Engineer: How does an antibody grip a helical surface where hydrophobic side chains lie among many carboxylates? That is the problem posed by this site on a Sulfitobacter histidine kinase.

The target sequence is: MIDWLKINSLRDEIGKDDFPEVVEIFIEEVAEMISGLPPKGSRDTLGADLHALKGSALNLGFADFANLCQIGETRAANGDAAGIELEPILKCYEESKNAFLSGLENGKLT

The starting antibody Fv is: VH: QVKLVESGGGVVQPGRSLRLSCEASGFDISFFYIHWVRQAPGKGLEWVAVIDGIMNRKYYADSVKGRFTISRDNSKNTVFMQMDSLRAEDTAVYYCHRKNNTRGSGTSYWGQGTLVTVSS VL: DIQMTQSPSTLSASVGDRVTITCRASQFIDDNLAWYQQKPGKAPKLLIYKASNLQSGVPSRFSGSGSETHFTLTISSLQPDDVATYYCQESGSKSLTFGQGTKVEIK

Modelled complex:
Amino acid sequence: MIDWLKINSLRDEIGKDDFPEVVEIFIEEVAEMISGLPPKGSRDTLGADLHALKGSALNLGFADFANLCQIGETRAANGDAAGIELEPILKCYEESKNAFLSGLENGKLT
Amino acid sequence: QVKLVESGGGVVQPGRSLRLSCEASGFDISFFYIHWVRQAPGKGLEWVAVIDGIMNRKYYADSVKGRFTISRDNSKNTVFMQMDSLRAEDTAVYYCHRKNNTRGSGTSYWGQGTLVTVSS
Amino acid sequence: DIQMTQSPSTLSASVGDRVTITCRASQFIDDNLAWYQQKPGKAPKLLIYKASNLQSGVPSRFSGSGSETHFTLTISSLQPDDVATYYCQESGSKSLTFGQGTKVEIK
Repeated sequence: MIDWLKINSLRDEIGKDDFPEVVEIFIEEVAEMISGLPPKGSRDTLGADLHALKGSALNLGFADFANLCQIGETRAANGDAAGIELEPILKCYEESKNAFLSGLENGKLT
Repeated sequence: QVKLVESGGGVVQPGRSLRLSCEASGFDISFFYIHWVRQAPGKGLEWVAVIDGIMNRKYYADSVKGRFTISRDNSKNTVFMQMDSLRAEDTAVYYCHRKNNTRGSGTSYWGQGTLVTVSS
Repeated sequence: DIQMTQSPSTLSASVGDRVTITCRASQFIDDNLAWYQQKPGKAPKLLIYKASNLQSGVPSRFSGSGSETHFTLTISSLQPDDVATYYCQESGSKSLTFGQGTKVEIK
């Protein structure tokens, strides 16, 4: 679900004082991208959208969410953007976000 | 310690180009919103452009769209602004500014500014 | 696009006076407003963020209030060190929008 070793490394790179700000930026940017997905957005660009979401997910260690984005990206590359099921992808994001925010509160960072 | 240093200002004729640089130290620019804000002599502050955090998205004021291009090189920890087709009204001190777009931040960092003068 | 309108453009007051500067947004911005102080030849300095939160190191005579579209910066007792130009800034979008500024002078 969440790669906490990746997140600890990222926090050390950014610095403890700045890390909460970076978390807020990440959550806001991902939420904006998600709001632009179908049905509001087009399935014609869905492969590229999932590629960008995958990159963001990998940066913060959302491993399961990144994997589902990759699977969807691969389906789009094979000409099956219409068949991509977004509900499981979005559910995985919400679960990952909640686990991440809960883990920050419960001292998973050291 | 967070530090922003602008460079690349100068005197140019209308229609010419300049490239501004903002070199950052004390933080990694690839995680933050970096803005350009300008101030014409004796005038107020005017937002010009932003390159956003992780997504590398770019937004511009209407007054500069199509003429200015913001970019960054993460390996140099530097943000650039390419200013093409310069006009007299672009004459200003240009500040590099770290301000994230999330609404809870109490941090705001500014460089010293670099002067651009566009005159014949 | 959001427009930020400050008033007055220039304000002259005596040391010890209560000074009020207003800022209006053309659209709902909740409480996503910052106030800056700028002295000649210097970069702006953040005073207030999120409409009413005092930045660390800023004197307690400064305060901010308001929400939605109408905001105020108050200096409860004007001091000589407060001579400056003050800007409001909308801070909840990708862009930043500044008010046109209010120059505060001692009379």

Analyst: All structures and binding outcomes here are computed, not measured. HC and LC mark the antibody's heavy and light chains, and residues without either label belong to the target. Numbering is sequential along each chain.

Engineer: Evaluate HC Phe31Tyr/Tyr33Asn/Thr107Ser: better binder, worse binder, or equivalent?

Analyst: In CDR-H1, HC Phe31 rests against Leu10, Ile14 and Val22, while HC Tyr33 touches Ile25 and hydrogen-bonds to Glu29. HC Thr107 in CDR-H3 hydrogen-bonds to Glu21. The prediction is a worse binder. No reliable binding geometry emerges, and the three edits cannot be judged separately.

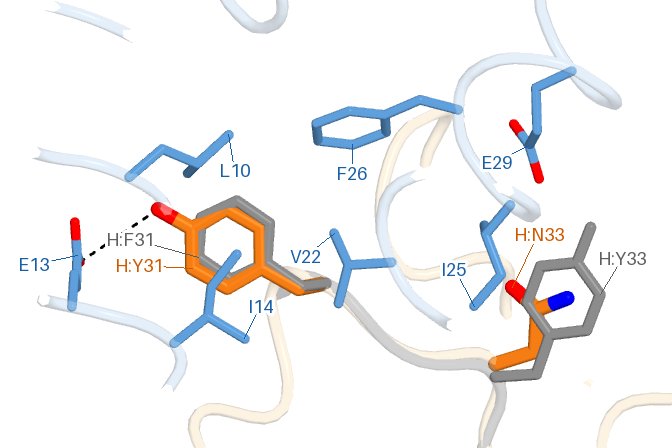
HC Phe31Tyr/Tyr33Asn near Leu10, Ile14, Ile25 and Glu29, with old side chains gray, new ones orange and target residues blue. Here and below, any dashes link polar atoms that lie close in one sampled model; the text counts only contacts that most of the models share.

Engineer: Predict the effect of HC Phe32Asp on complex formation.

Analyst: HC Phe32 lies against Asp18, Glu21 and Val22. Complex formation is predicted to be strongly disfavoured. The variant has no dependable placement, plausibly because it loses the ring's packing and brings a carboxylate beside two others.

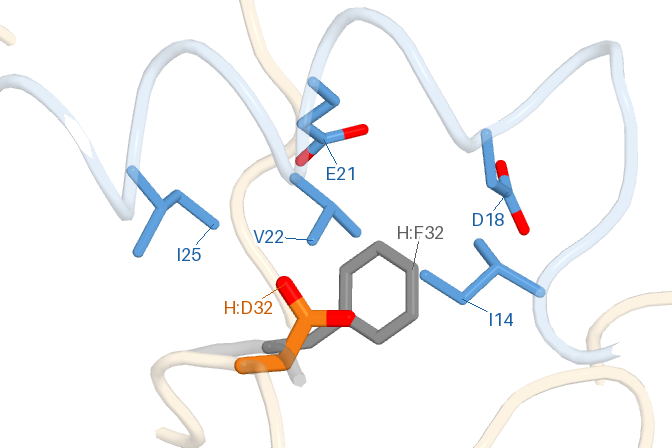
HC Phe32Asp, overlaid on the parent's pose, beside Asp18, Glu21 and Val22.

Engineer: Claim: HC Phe31Tyr/Asn100His/Ser105Thr and the parent sequence bind about equally. True or false?

Analyst: HC Phe31 covers its hydrophobic patch. In CDR-H3, HC Asn100 touches Glu21 and HC Ser105 has no lasting contact. False; the variant is predicted to bind better and becomes the parent sequence. The tyrosine keeps the patch and hydrogen-bonds to Glu13. The histidine touches Glu21, Glu24 and Ile25 and hydrogen-bonds to Glu28, while the threonine remains unengaged. Donating hydrogen bonds to carboxylates probably helps, though no edit is isolated.

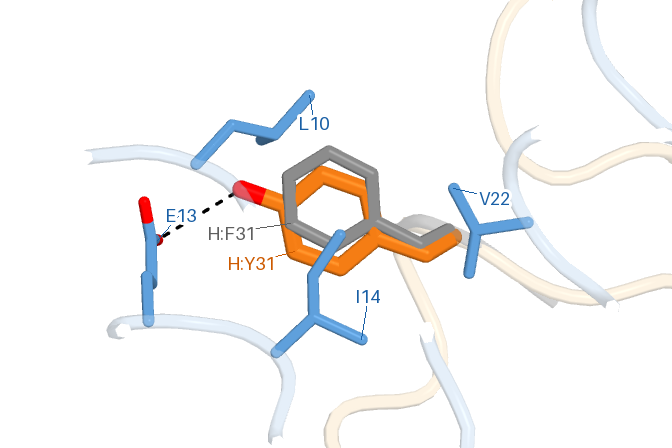
HC Phe31Tyr with Leu10, Glu13, Ile14 and Val22.

Engineer: Is HC Tyr33Trp predicted to strengthen or weaken binding?

Analyst: HC Tyr33 now contacts Ile25 and hydrogen-bonds to both Glu28 and Glu29. The edit is predicted to weaken binding. Tryptophan touches all three but bonds only to Glu29, suggesting that its indole cannot fully replace the phenol.

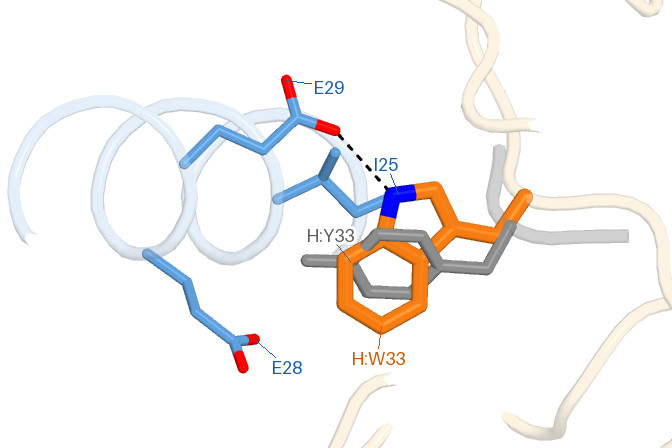
HC Tyr33Trp with Ile25, Glu28 and Glu29.

Engineer: Is HC Thr105Ala better, worse or equivalent?

Analyst: HC Thr105 has no persistent target contact. The variant is a worse binder in the predictions. Alanine has no such contact either, so the interface contacts leave this unexplained.

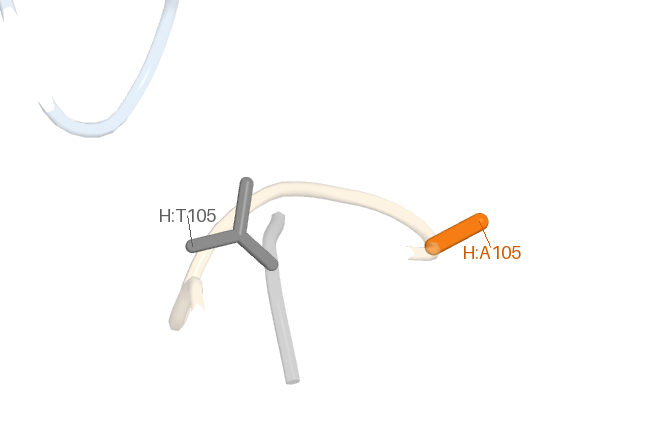
HC Thr105Ala, with the parent overlaid on the variant's pose.

Engineer: What does HC Asp28Lys/HC Tyr31His/LC Lys94Asp do to complex formation?

Analyst: HC Asp28 sits near the like-charged Glu13, and HC Tyr31 bonds to Glu13 while covering the hydrophobic patch. LC Lys94 in CDR-L3 forms salt bridges with Glu29 and Glu32. Complex formation is predicted to be strongly disfavoured, and no trustworthy geometry results. Reversing the LC charge beside two glutamates is a plausible cause, but the other edits may contribute.

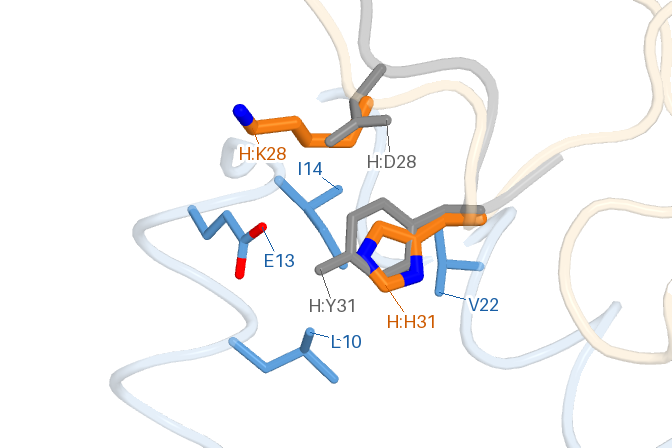
HC Asp28Lys/Tyr31His near Leu10, Glu13, Ile14 and Val22.

Engineer: True or false: HC Tyr33Met binds about as well as the parent sequence.

Analyst: HC Tyr33 combines packing against Ile25 with bonds to Glu28 and Glu29. False; predicted binding is far worse. The variant cannot be placed reliably, perhaps because methionine offers neither a ring nor a side-chain hydrogen-bond donor.

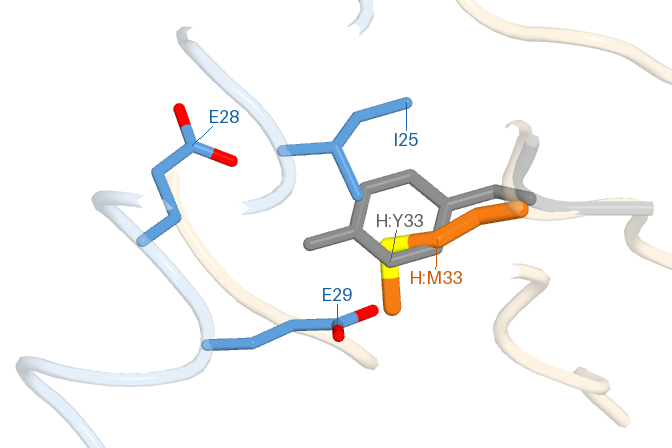
HC Tyr33Met near Ile25, Glu28 and Glu29.

Engineer: Does HC Phe32Lys strengthen or weaken binding?

Analyst: This replaces the ring lying on Asp18, Glu21 and Val22. It is predicted to weaken binding greatly, leaving no credible bound arrangement. Since both charges fare badly here, the ring's packing probably matters more than matching the nearby acids.

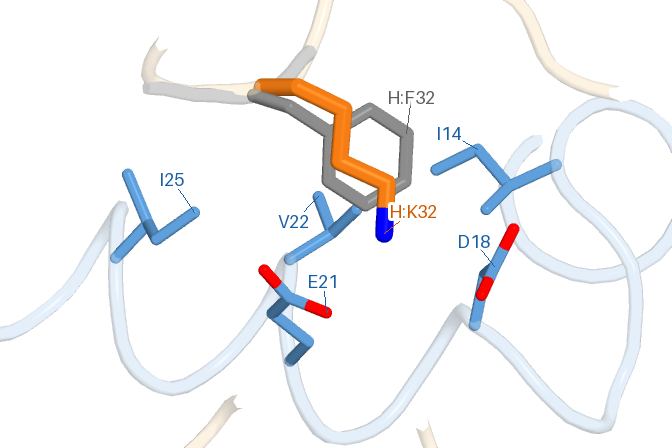
HC Phe32Lys, overlaid on the parent's pose, beside Asp18, Glu21 and Val22.

Engineer: Evaluate HC Asp52Tyr: better, worse or equivalent?

Analyst: HC Asp52 in CDR-H2 presses against Glu29, acid against acid. The prediction is a better binder, and this becomes the parent sequence. The tyrosine hydrogen-bonds to Glu32, and HC Ile54 gains a backbone hydrogen bond with Glu29. Trading repulsion for hydrogen bonds likely explains the gain.

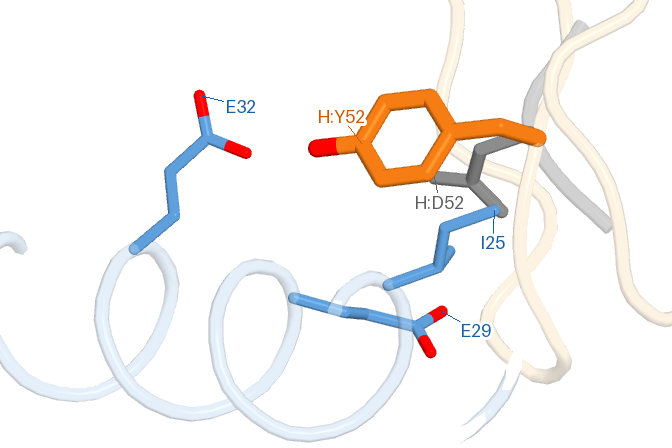
HC Asp52Tyr with Ile25, Glu29 and Glu32.

Engineer: Predict how HC Arg98His affects complex formation.

Analyst: HC Arg98 in CDR-H3 forms a salt bridge with Asp18. Complex formation is predicted to be disfavoured. Histidine makes no stable contact, and the bridge from HC Arg103 to Glu24 also disappears, despite some new packing elsewhere. A shorter, mostly neutral side chain seems a poor substitute.

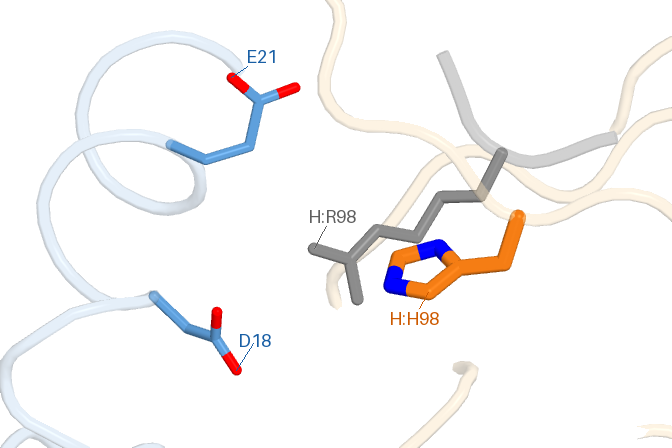
HC Arg98His with Asp18 and Glu21.

Engineer: Claim: HC Tyr31Leu/HC Ile54Val/LC Lys94Arg matches the parent sequence. True or false?

Analyst: HC Tyr31 now touches Leu10, Ile14, Val22 and Phe26 and bonds to Glu13. HC Ile54 has its backbone bond with Glu29, and LC Lys94 pairs with Glu28 and Glu32. False; the variant is predicted to bind worse. The leucine loses Leu10 and Glu13, the arginine retains only Glu32, and the valine preserves the backbone bond. Either loss could matter, but no single edit can be blamed.

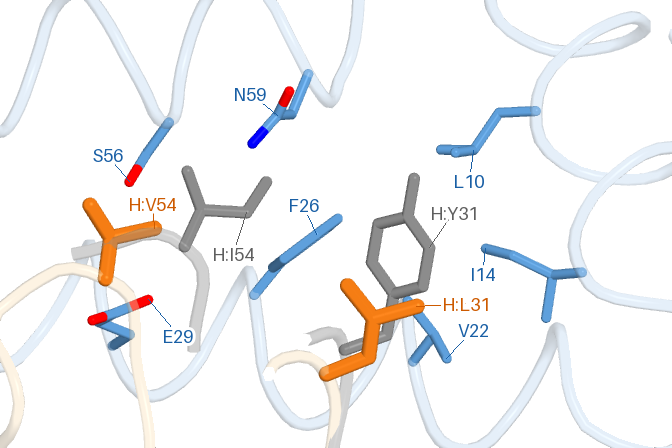
HC Tyr31Leu/Ile54Val with Leu10, Ile14, Val22, Phe26 and Glu29.

Engineer: Is HC Ile54Leu expected to strengthen or weaken binding?

Analyst: HC Ile54 contributes only that backbone bond with Glu29. The edit is predicted to strengthen binding and joins the parent sequence. Leucine keeps the bond and reaches Ser56 and Asn59, while HC Met55 gains Val30 and Leu53. Moving the branch point away from the backbone may let the loop fit more closely.

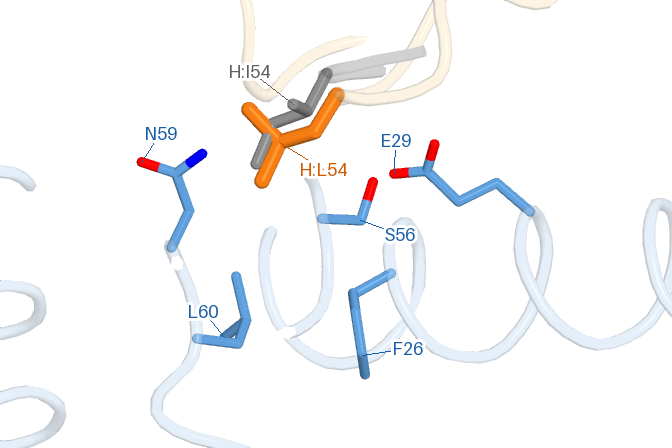
HC Ile54Leu with Phe26, Glu29, Ser56 and Asn59.

Engineer: Does HC Tyr33Phe give a better, worse or equivalent binder?

Analyst: In this parent sequence, HC Tyr33 touches only Ile25. The prediction is a far worse binder. Phenylalanine keeps Ile25, but HC Phe32 loses Glu21, HC Leu54 loses Ser56 and HC Met55 loses Val30. The hydroxyl may help seat the loops among the glutamates, although its direct contacts here do not explain so large a drop.

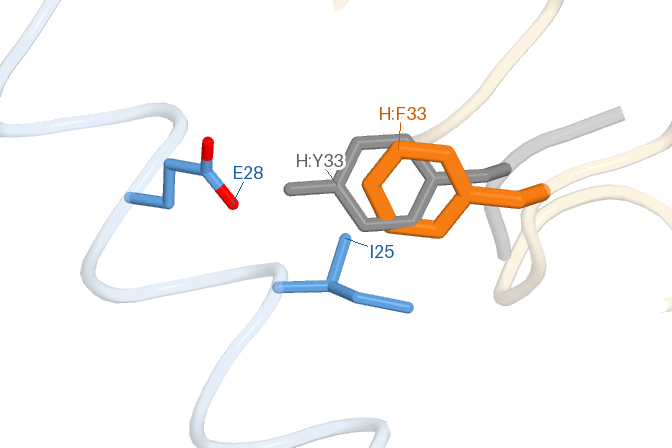
HC Tyr33Phe with Ile25 and Glu28.

Engineer: How does HC Met55Phe affect complex formation?

Analyst: HC Met55 contacts Glu29, Val30, Met33, Ala52 and Leu53, with a backbone bond to Glu29. The edit is predicted to leave complex formation about unchanged and is not kept. Phenylalanine touches Glu29, Met33 and Ser56. HC Tyr33 and HC Arg57 gain polar contacts with Glu29 while HC Tyr52 and HC Leu54 lose hydrogen bonds, so the changes may cancel.

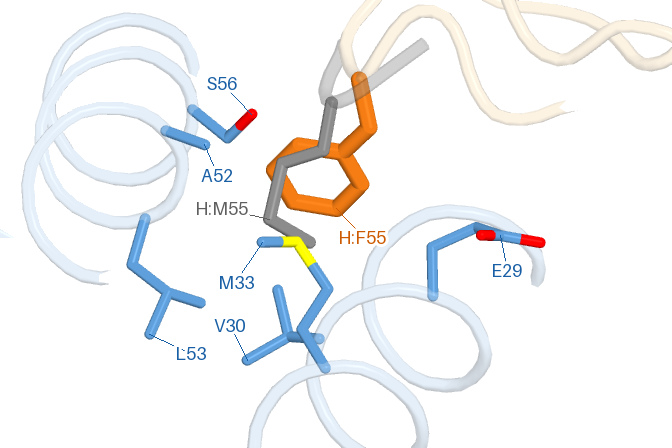
HC Met55Phe with Glu29, Val30, Met33 and Ser56.

Engineer: True or false: HC Asp28Ile/Gly53Ala/Asn101Phe and the parent sequence bind about equally.

Analyst: HC Asp28 still faces Glu13, and HC Gly53 only grazes Ile25 and Glu29. HC Asn101 touches Glu21 and bonds to the Asp17 backbone. False; the variant is predicted to bind better and is kept. The isoleucine rests on Glu13, the alanine makes a backbone bond with Glu29, and the phenylalanine finds no lasting partner. Relieved repulsion and the added bond may outweigh the lost contacts, but the credit cannot be divided.

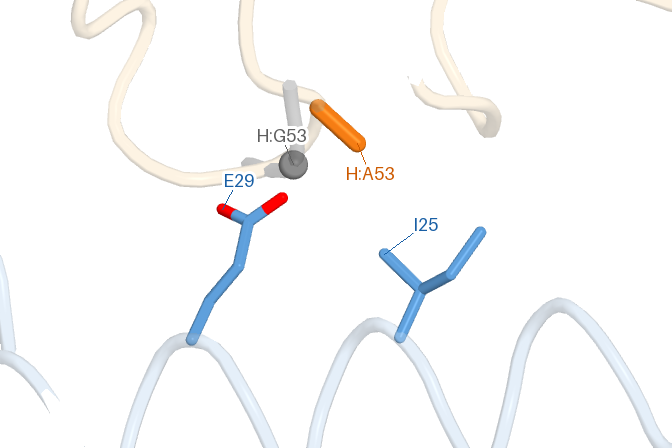
HC Gly53Ala with Ile25 and Glu29.

Engineer: Which design is best overall?

Analyst: That variant, which is predicted to bind far better than the start. It carries HC Asp28Ile/Phe31Tyr/Asp52Tyr/Gly53Ala/Ile54Leu/Asn100His/Asn101Phe/Ser105Thr.

Its sequence is: VH: QVKLVESGGGVVQPGRSLRLSCEASGFIISYFYIHWVRQAPGKGLEWVAVIYALMNRKYYADSVKGRFTISRDNSKNTVFMQMDSLRAEDTAVYYCHRKHFTRGTGTSYWGQGTLVTVSS VL: DIQMTQSPSTLSASVGDRVTITCRASQFIDDNLAWYQQKPGKAPKLLIYKASNLQSGVPSRFSGSGSETHFTLTISSLQPDDVATYYCQESGSKSLTFGQGTKVEIK

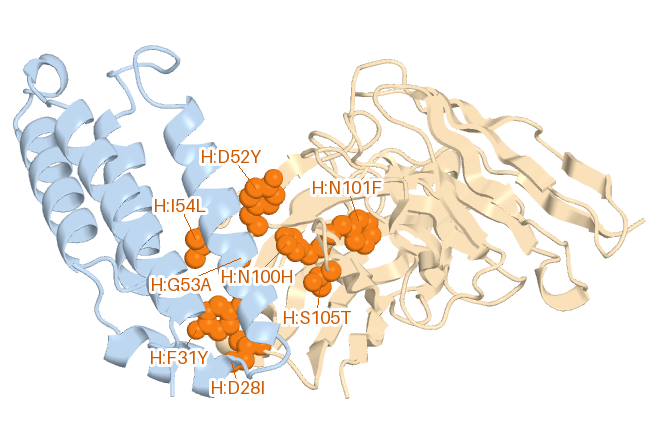
The final complex, with the target pale blue, the binder pale orange and the changed side chains as orange spheres.

Engineer: What does this target want from a binder?

Analyst: The predictions favour side chains that pack against the helices while donating hydrogen bonds to their acids. CDR-H1 supplies three rings: HC Tyr31 over Leu10, Ile14, Val22 and Phe26 with a bond to Glu13, HC Phe32 against Val22, and HC Tyr33 between Ile25 and the glutamates. HC Tyr52 and HC His100 bond to Glu32 and Glu28 respectively. The CDR-H2 backbone engages Glu29, with leucine preferred to isoleucine at HC 54 and either methionine or phenylalanine tolerated at HC 55. HC Arg98 and LC Lys94 provide the salt bridges.

The predictions argue against acids facing the target's glutamates, giving up those salt bridges, or replacing HC Tyr33. They also disfavour either charge at HC 32, where even this acidic surface appears to prefer a ring.